The target is a Sphingomonadales ribosome-associated heat shock protein implicated in recycling the 50S subunit.

Target sequence, possibly a single domain: MRLDRLLVYLRLARTRSRACAFIEEGHIRLNGRHVRRAKEEIGIGDILVLPWGDGVRIIEILSLPDRRGPPGMARSHYRELDRSAQSAIAPNQTDD

Starting nanobody, numbered sequentially along the chain: QVQLQESGGGLVQAGGSLRLSCATSTHSSGIAVMAWFRQAPGKEREFVAVLLLSSGSTDYANSVKNRFTISRDNAKNTVYLQMNSLKPEDTAVYYCAASDFDLLLTVAKMYVNWGQGTQVTVSS

Predicted starting complex, target first:
């Protein structure tokens, strides 16, 4: 599944245009690699690191959504990985 | 890419000790975090220990806490795993991993640089 569509369907970006811009900034990691291409292929079990607020979110993809659903359905497609994996040094800060 | 080389594996009796080493074969300045993982036959690769090079912060899997210690030398990009009070369940191939991501990374998929592994066998 394309990363830009995935971010919209998971409610991690509001529009596909914003998802593309977010990806092209180059701050997203897929399985530890930096990615810049909106059409990057995402599968079940992949791990994304997303800049979020004053830190990062680390998510594992549990299933691939077929549409942009309600917030509860969107969250069912991924799980957050524990803060113990990620929080020694914080990068930039924003709220969403 | 960073090249990683493990050494120090072997056969040891239960209750014994081993020290594993992980050296880089290049002088890369991009490494922020180094970790040890292990894989027993028929099991998934599991987290053992992690060290942030910037702060010296560490974390350990619960199964190895108080028995294993991750450390580094002051002059080289060499990381050690001191393994004490070894048990038969510690038998595995031990892998060194590195990342440029400056976090205590405990998930194997987050690492892009891996050594080839060194066998540790603990007999009863």
């Amino acid at each position: 599944m394309r990363l830009d569509r995935l971010l919209v369907y998971l409610r991690l970006a509001r529009t596909r245009s914003r998802a593309c811009a977010f990806i092209e900034e180059g701050h997203i990691r897929l399985n530890g690699r930096h990615v810049r291409r909106a059409k990057e292929e995402i599968g079940i079990g992949d791990i994304l690191v997303l800049p979020w607020g004053d830190g990062v979110r680390i998510i594992e993809i549990l299933s691939l959504p077929d549409r942009r659903g309600p917030p509860g359905m969107a969250r069912s497609h991924y799980r957050e990985l524990d803060r113990s994996a990620q929080s020694a040094i914080a990068p930039n800060q924003t709220d969403d | 890419q960073v090249q990683l080389q493990e050494s120090g594996g072997g056969l040891v009796q239960a209750g014994g000790s081993l020290r594993l080493s992980c050296a880089t074969s290049t002088h890369s300045s991009g490494i922020a975090v180094m970790a040890w993982f292990r894989q027993a036959p028929g099991k998934e690769r599991e987290f053992v220990a992690v060290l942030l090079l910037s702060s010296g912060s560490t974390d350990y899997a619960n199964s190895v806490k108080n028995r294993f210690t991750i450390s580094r030398d002051n002059a080289k990009n060499t990381v050690y795993l001191q393994m004490n009070s070894l048990k038969p369940e510690d038998t595995a191939v031990y892998y060194c991993a590195a990342s440029d991501f400056d976090l205590l990374l405990t998930v194997a998929k987050m690492y892009v640089n891996w050594g080839q592994g060194t066998q540790v066998t603990v007999s009863s």

All structures and outcomes here were computed, and none was measured in an experiment.

## Candidate 1: L104Y

The binder's L104, in CDR3, only grazed target S84, A85 and A88. As a result of L104Y, predicted affinity decreased. The complex could not be modelled reliably, so a poor fit for the larger ring was only a guess. The starting design remained the template for the next change.

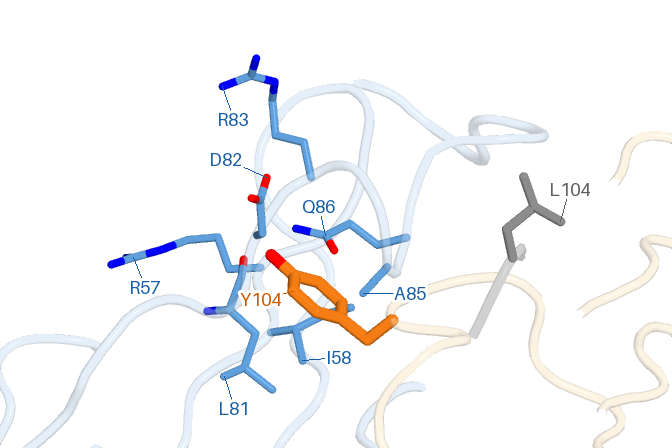
L104Y overlaid on the template's pose near target R83, A85 and Q86, with the old side chain gray, the new one orange and target residues blue. The close-ups each come from a single predicted structure, whose polar contacts are dashed; the text goes by what most predictions agree on, which may be fewer bonds.

## Candidate 2: D102L/L105F

In CDR3, D102 had no consistent partner and L105 just brushed target A85. With D102L/L105F, predicted affinity diminished versus the template. Both changes made the loop more hydrophobic, but no dependable structure emerged to explain the loss, and neither was kept.

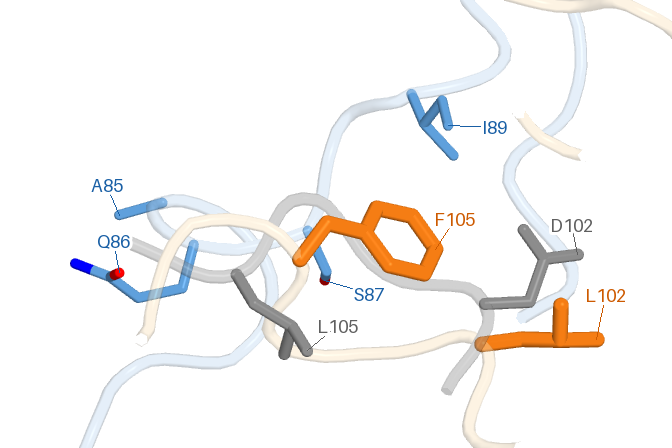
D102L/L105F with target A85, Q86, S87 and I89.

## Candidate 3: L103F/L104V/M110L

Within CDR3, L103 made glancing contact with target V56, I58 and Q86, and L104 with target S84, A85 and A88, while M110 rested against target I47 and V49. The L103F/L104V/M110L variant, modelled in complex with the target, was seemingly a stronger binder and became the template.

The pose shifted. F103 settled against target V56, I58 and R83, L110 covered target N31, I47, V49 and I58, and V104 skimmed target R83 and S84. The unchanged F101 also reached target G32. Fuller coverage of the hydrophobic strand residues probably helped, though no single change could take the credit.

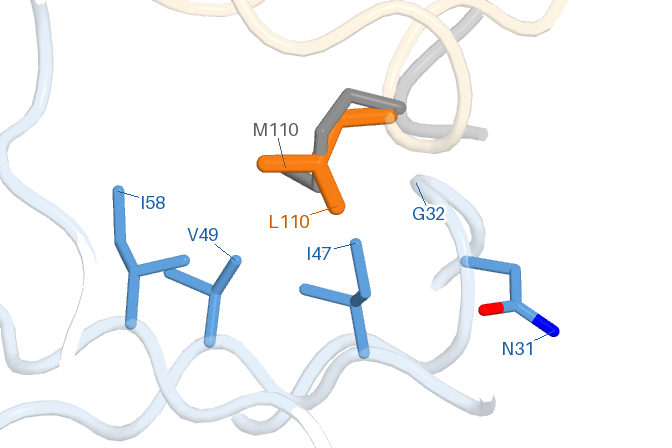
M110L with target N31, G32, I47, V49 and I58.

## Candidate 4: F101D/K109T/V112E

CDR3's F101 lay against target R29, G32 and V49, and V112 against target G32. K109 contacted target N31 and I47 and hydrogen-bonded to the backbone of target G45. As a result of F101D/K109T/V112E, predicted affinity fell sharply, and the template stood.

No trustworthy arrangement was found. Trading nonpolar contacts for carboxylates and shortening the lysine could each have been costly.

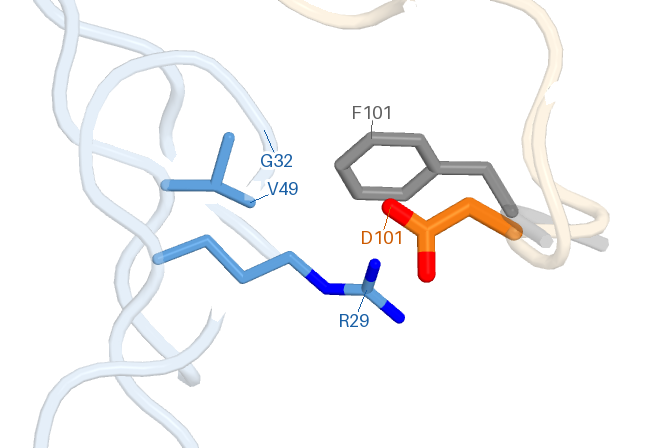
F101D superimposed on the template's pose beside target R29, G32 and V49.

## Candidate 5: L105S

In the template, L105 of CDR3 only skimmed target R83. With L105S, predicted affinity improved, and the change was carried forward.

S105 hydrogen-bonded to target D82 and the pose moved. T106 gained packing and a backbone hydrogen bond with that aspartate, and F103 reached target V49. Meanwhile F101 lost target G32 and V49, and K109 lost target N31. A small hydroxyl apparently suited this acidic spot better than a loosely engaged leucine.

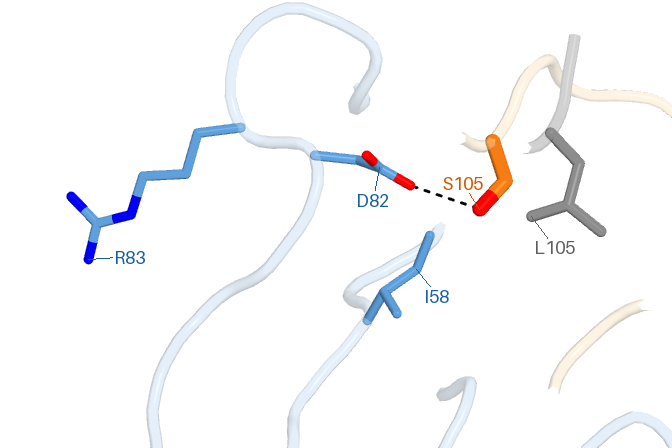
L105S with target I58, D82 and R83.

## Candidate 6: S99D/V107G/L110G

S99 in CDR3 had no lasting contact, whereas V107 sat against target I47 and L81, and L110 against target I47, V49 and I58. The modelled S99D/V107G/L110G variant was seemingly a much weaker binder and was dropped.

Its placement was uncertain. The glycines removed hydrophobic side chains and probably loosened the loop, although the added charge may also have mattered.

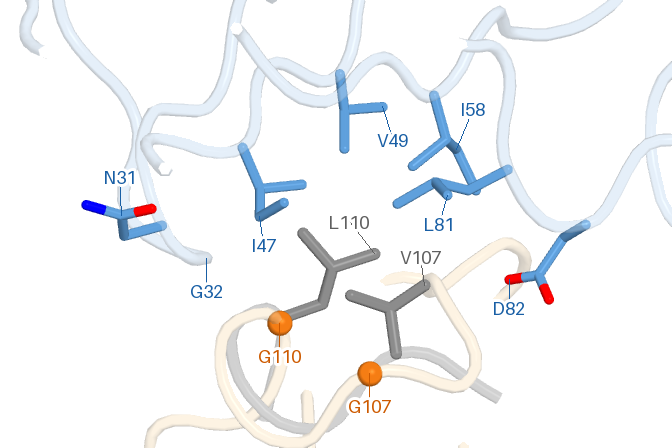
V107G/L110G overlaid on the template's pose near target I47, V49, I58 and L81.

## Candidate 7: F103I/K109L/L110V

In CDR3, F103 covered target V49, V56 and I58, and L110 covered target I47, V49 and I58. K109 lay along target I47 and hydrogen-bonded to the target's G45 backbone. As a result of F103I/K109L/L110V, computed affinity dropped steeply, so the template stayed.

The new contacts could not be assigned. Smaller, beta-branched residues may have underfilled the hydrophobic patch, and leucine lacks lysine's hydrogen-bonding amine.

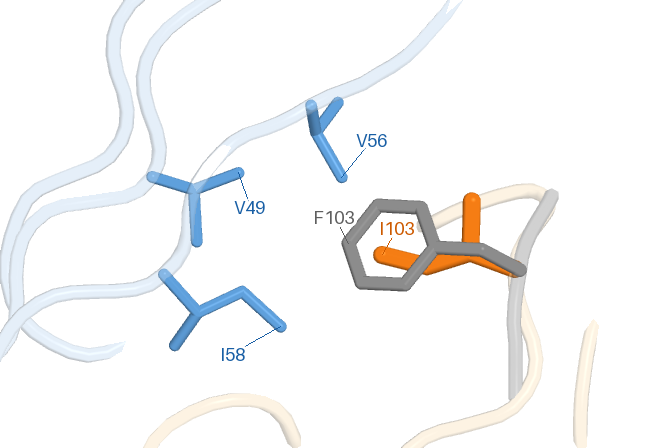
F103I placed on the template's pose with target V49, V56 and I58.

## Candidate 8: D59L/V112S

D59 in CDR2 had no regular partner, and V112 in CDR3 leaned on target G32. For D59L/V112S, expected affinity improved over the template, which this candidate replaced.

L59 lightly touched target A85, while S112 made no persistent contact. Elsewhere, V104 gained a backbone hydrogen bond to target Q86, and K109 regained target N31. The benefit may have been indirect, since the changed residues' own contacts explained little.

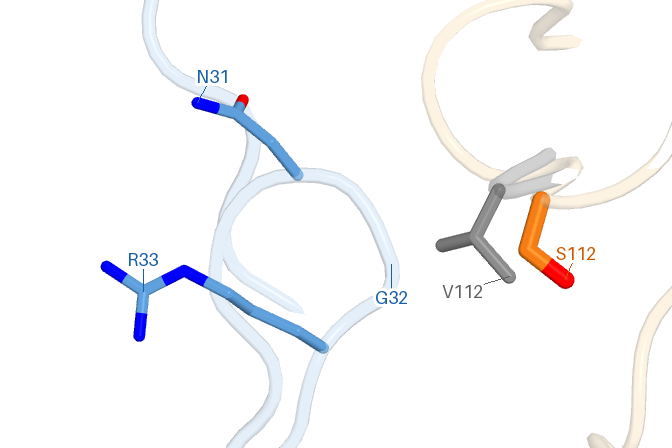
V112S with target N31, G32 and R33.

## Candidate 9: D100K/S105T

CDR3's D100 formed a salt bridge with target R29, and S105 hydrogen-bonded to target D82. Modelled with the target, D100K/S105T appeared to be a far weaker binder and was set aside.

No binding mode was well supported. A lysine facing arginine plausibly turned attraction into repulsion, but that could not be separated from the effect of threonine's extra methyl group.

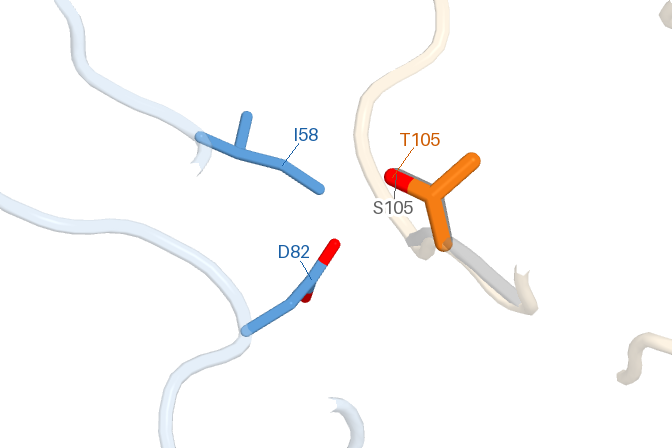
S105T overlaid on the template's pose beside target I58 and D82.

## Candidate 10: D100S/S105N/T106L

D100 paired with target R29, while S105 and its CDR3 neighbour T106 held target D82, the threonine through packing and both backbone and side-chain hydrogen bonds. As a result of D100S/S105N/T106L, predicted affinity decreased greatly, leaving the template in place.

The structure was too uncertain to read. Losing the charge and both original hydroxyls likely disturbed the two polar anchors together.

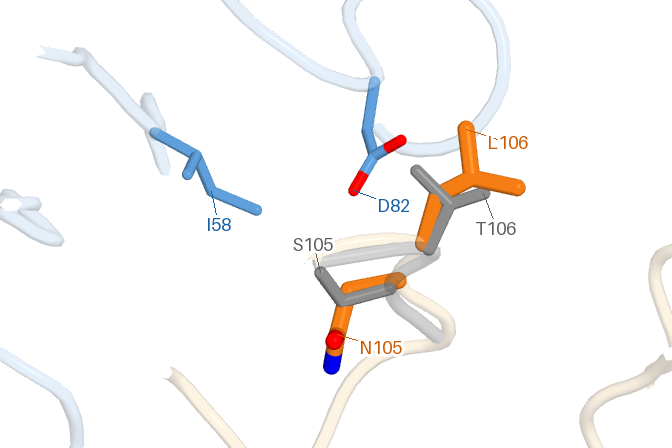
S105N/T106L superimposed on the template's pose with target I58 and D82.

## Candidate 11: S54G/S57N/L110I

S54 and S57 in CDR2 made no stable contacts, while L110 in CDR3 met target N31, I47, V49 and I58. With S54G/S57N/L110I, computed affinity diminished versus the template, and the changes were discarded.

G54 and N57 were still unengaged. I110 kept target I47 and V49 and gained G32, but lost N31 and I58. Leucine's shape may have fitted better, though an effect from CDR2 could not be excluded.

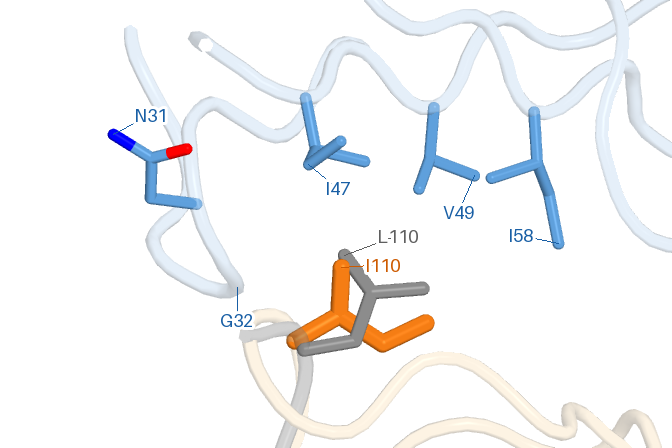
L110I with target N31, G32, I47, V49 and I58.

## Candidate 12: D100A

Only D100, the CDR3 salt-bridge partner of target R29, changed here. The D100A variant, modelled in the complex, was seemingly a much weaker binder and was not kept.

It could not be positioned with any certainty. Alanine cannot pair with arginine, so this isolated change suggested that the salt bridge was a major anchor.

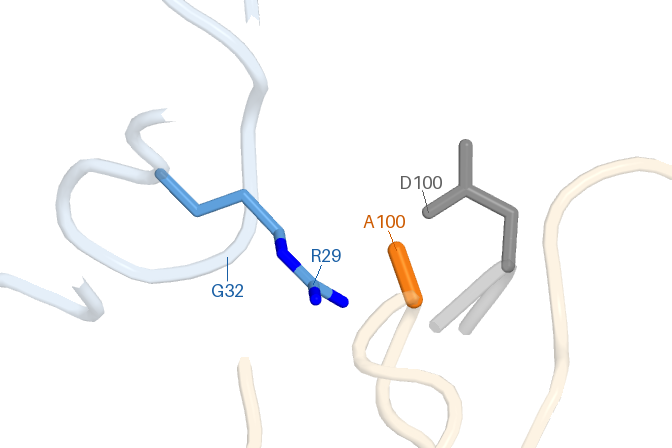
D100A with target R29 and G32.

## Candidate 13: V107I

V107 in CDR3 nestled against target I47 and L81. As a result of V107I, predicted affinity fell heavily, and the template kept valine.

In a shifted pose, I107 met target I58, L81 and R83. That arginine also gained packing from F103 and hydrogen bonds to its backbone from S105 and T106. However, F103 left target I58, V104 lost its bond to target Q86, and S105 lost its bond to target D82. One extra carbon apparently pushed the loop into a poorer arrangement.

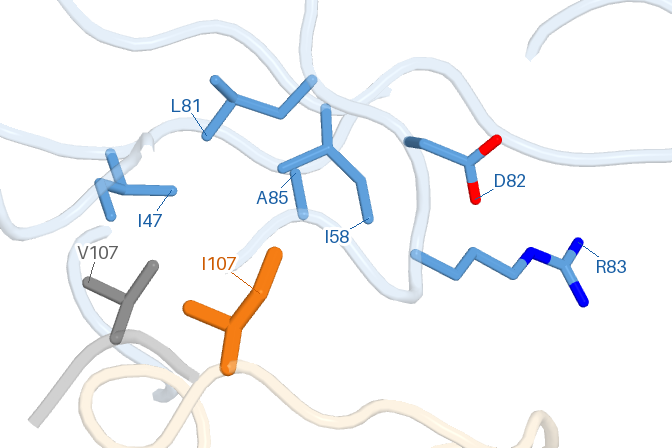
V107I with target I47, I58, L81, D82 and R83.

## Candidate 14: D100E/F101M

In CDR3, D100 bridged to target R29, which F101 by now only brushed. For D100E/F101M, expected affinity was far below that of the template, which was retained.

No credible complex emerged. Glutamate preserved the charge, so its extra length may have spoiled the geometry, or the lost ring may have supported the loop.

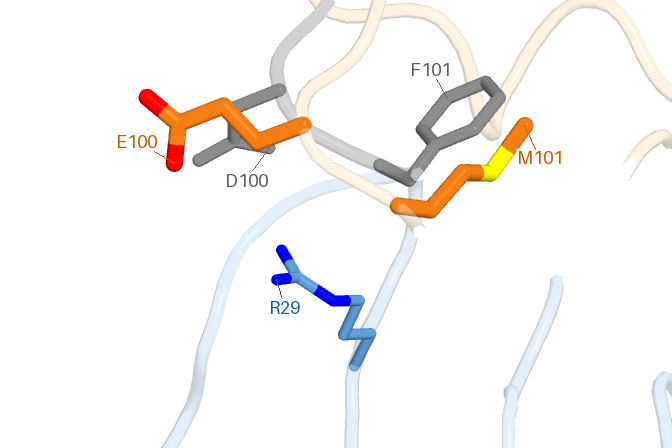
D100E/F101M with target R29.

## Candidate 15: S105I

The hydroxyl of CDR3's S105 was bonded to target D82. Modelled against the target, the S105I variant looked like a far weaker binder, so serine stayed.

Its contacts remained unresolved. Isoleucine cannot make that bond and may have crowded the aspartate. Leucine had been accommodated here earlier, but in a different pose.

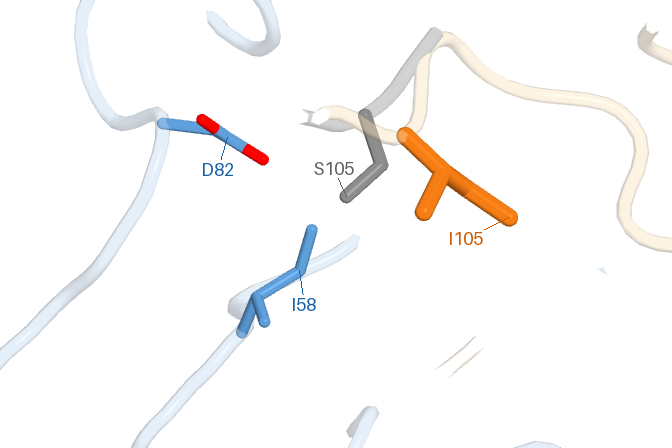
S105I placed on the template's pose near target I58 and D82.

## Candidate 16: S55T/F103I/V104E

S55 in CDR2 had no consistent contact. In CDR3, F103 rested on target V49, V56 and I58, and V104 made a backbone hydrogen bond to target Q86. As a result of S55T/F103I/V104E, predicted affinity decreased sharply, and the template was unchanged.

There was no reliable structure to inspect. Losing the aromatic ring was a plausible cause, as in candidate 7, but F103I was never tried alone.

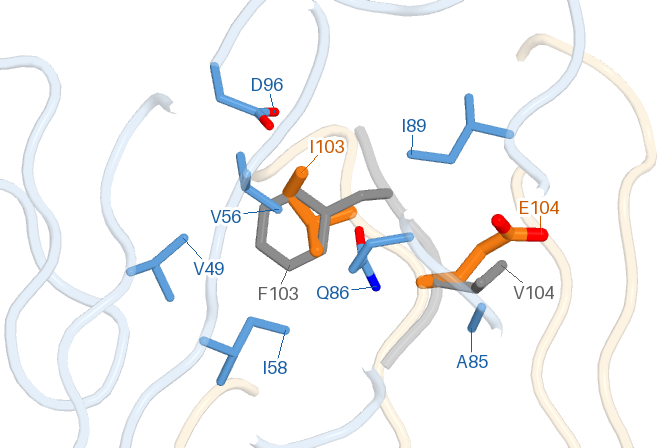
F103I/V104E overlaid on the template's pose with target V49, V56, I58, A85 and Q86.

## The final design and what the predictions favor

The best design was candidate 8, carrying D59L/L103F/L104V/L105S/M110L/V112S. It was predicted to bind far better than the start, with a confidently modelled interface.

Final sequence: QVQLQESGGGLVQAGGSLRLSCATSTHSSGIAVMAWFRQAPGKEREFVAVLLLSSGSTLYANSVKNRFTISRDNAKNTVYLQMNSLKPEDTAVYYCAASDFDFVSTVAKLYSNWGQGTQVTVSS

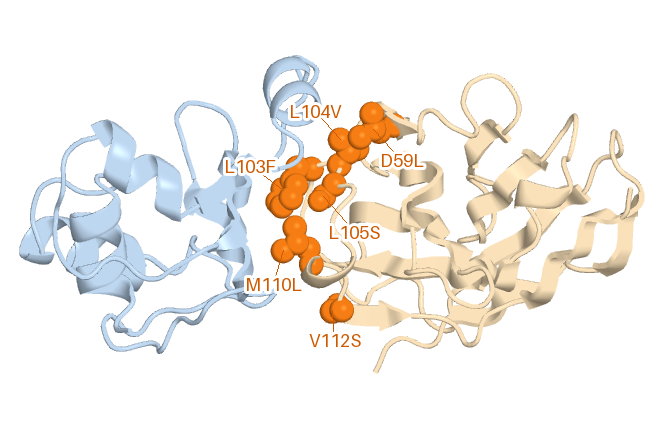
The whole final complex, with the target pale blue, the binder pale orange and side chains that differ from the start as orange spheres.

The predictions favor a CDR3 that covers the target's hydrophobic strands with closely fitted side chains. That means an aromatic F103 over target V49, V56 and I58, a compact V107 against target I47 and L81, and L110 across target N31, I47, V49 and I58. The preference at binder position 107 was isolated by a single change, while those at 103 and 110 were inferred from combinations.

Around that patch they favor short polar anchors: aspartate at binder position 100 for target R29 and serine at 105 for target D82, each backed by single changes. The modelled contacts also argue for keeping T106 on target D82, K109 reaching the target's G45 backbone, and the backbone bond from V104 to target Q86. They disfavor removing or reversing the charge at binder position 100, adding bulk at 105 or 107, and trimming the side chains that cover the hydrophobic patch.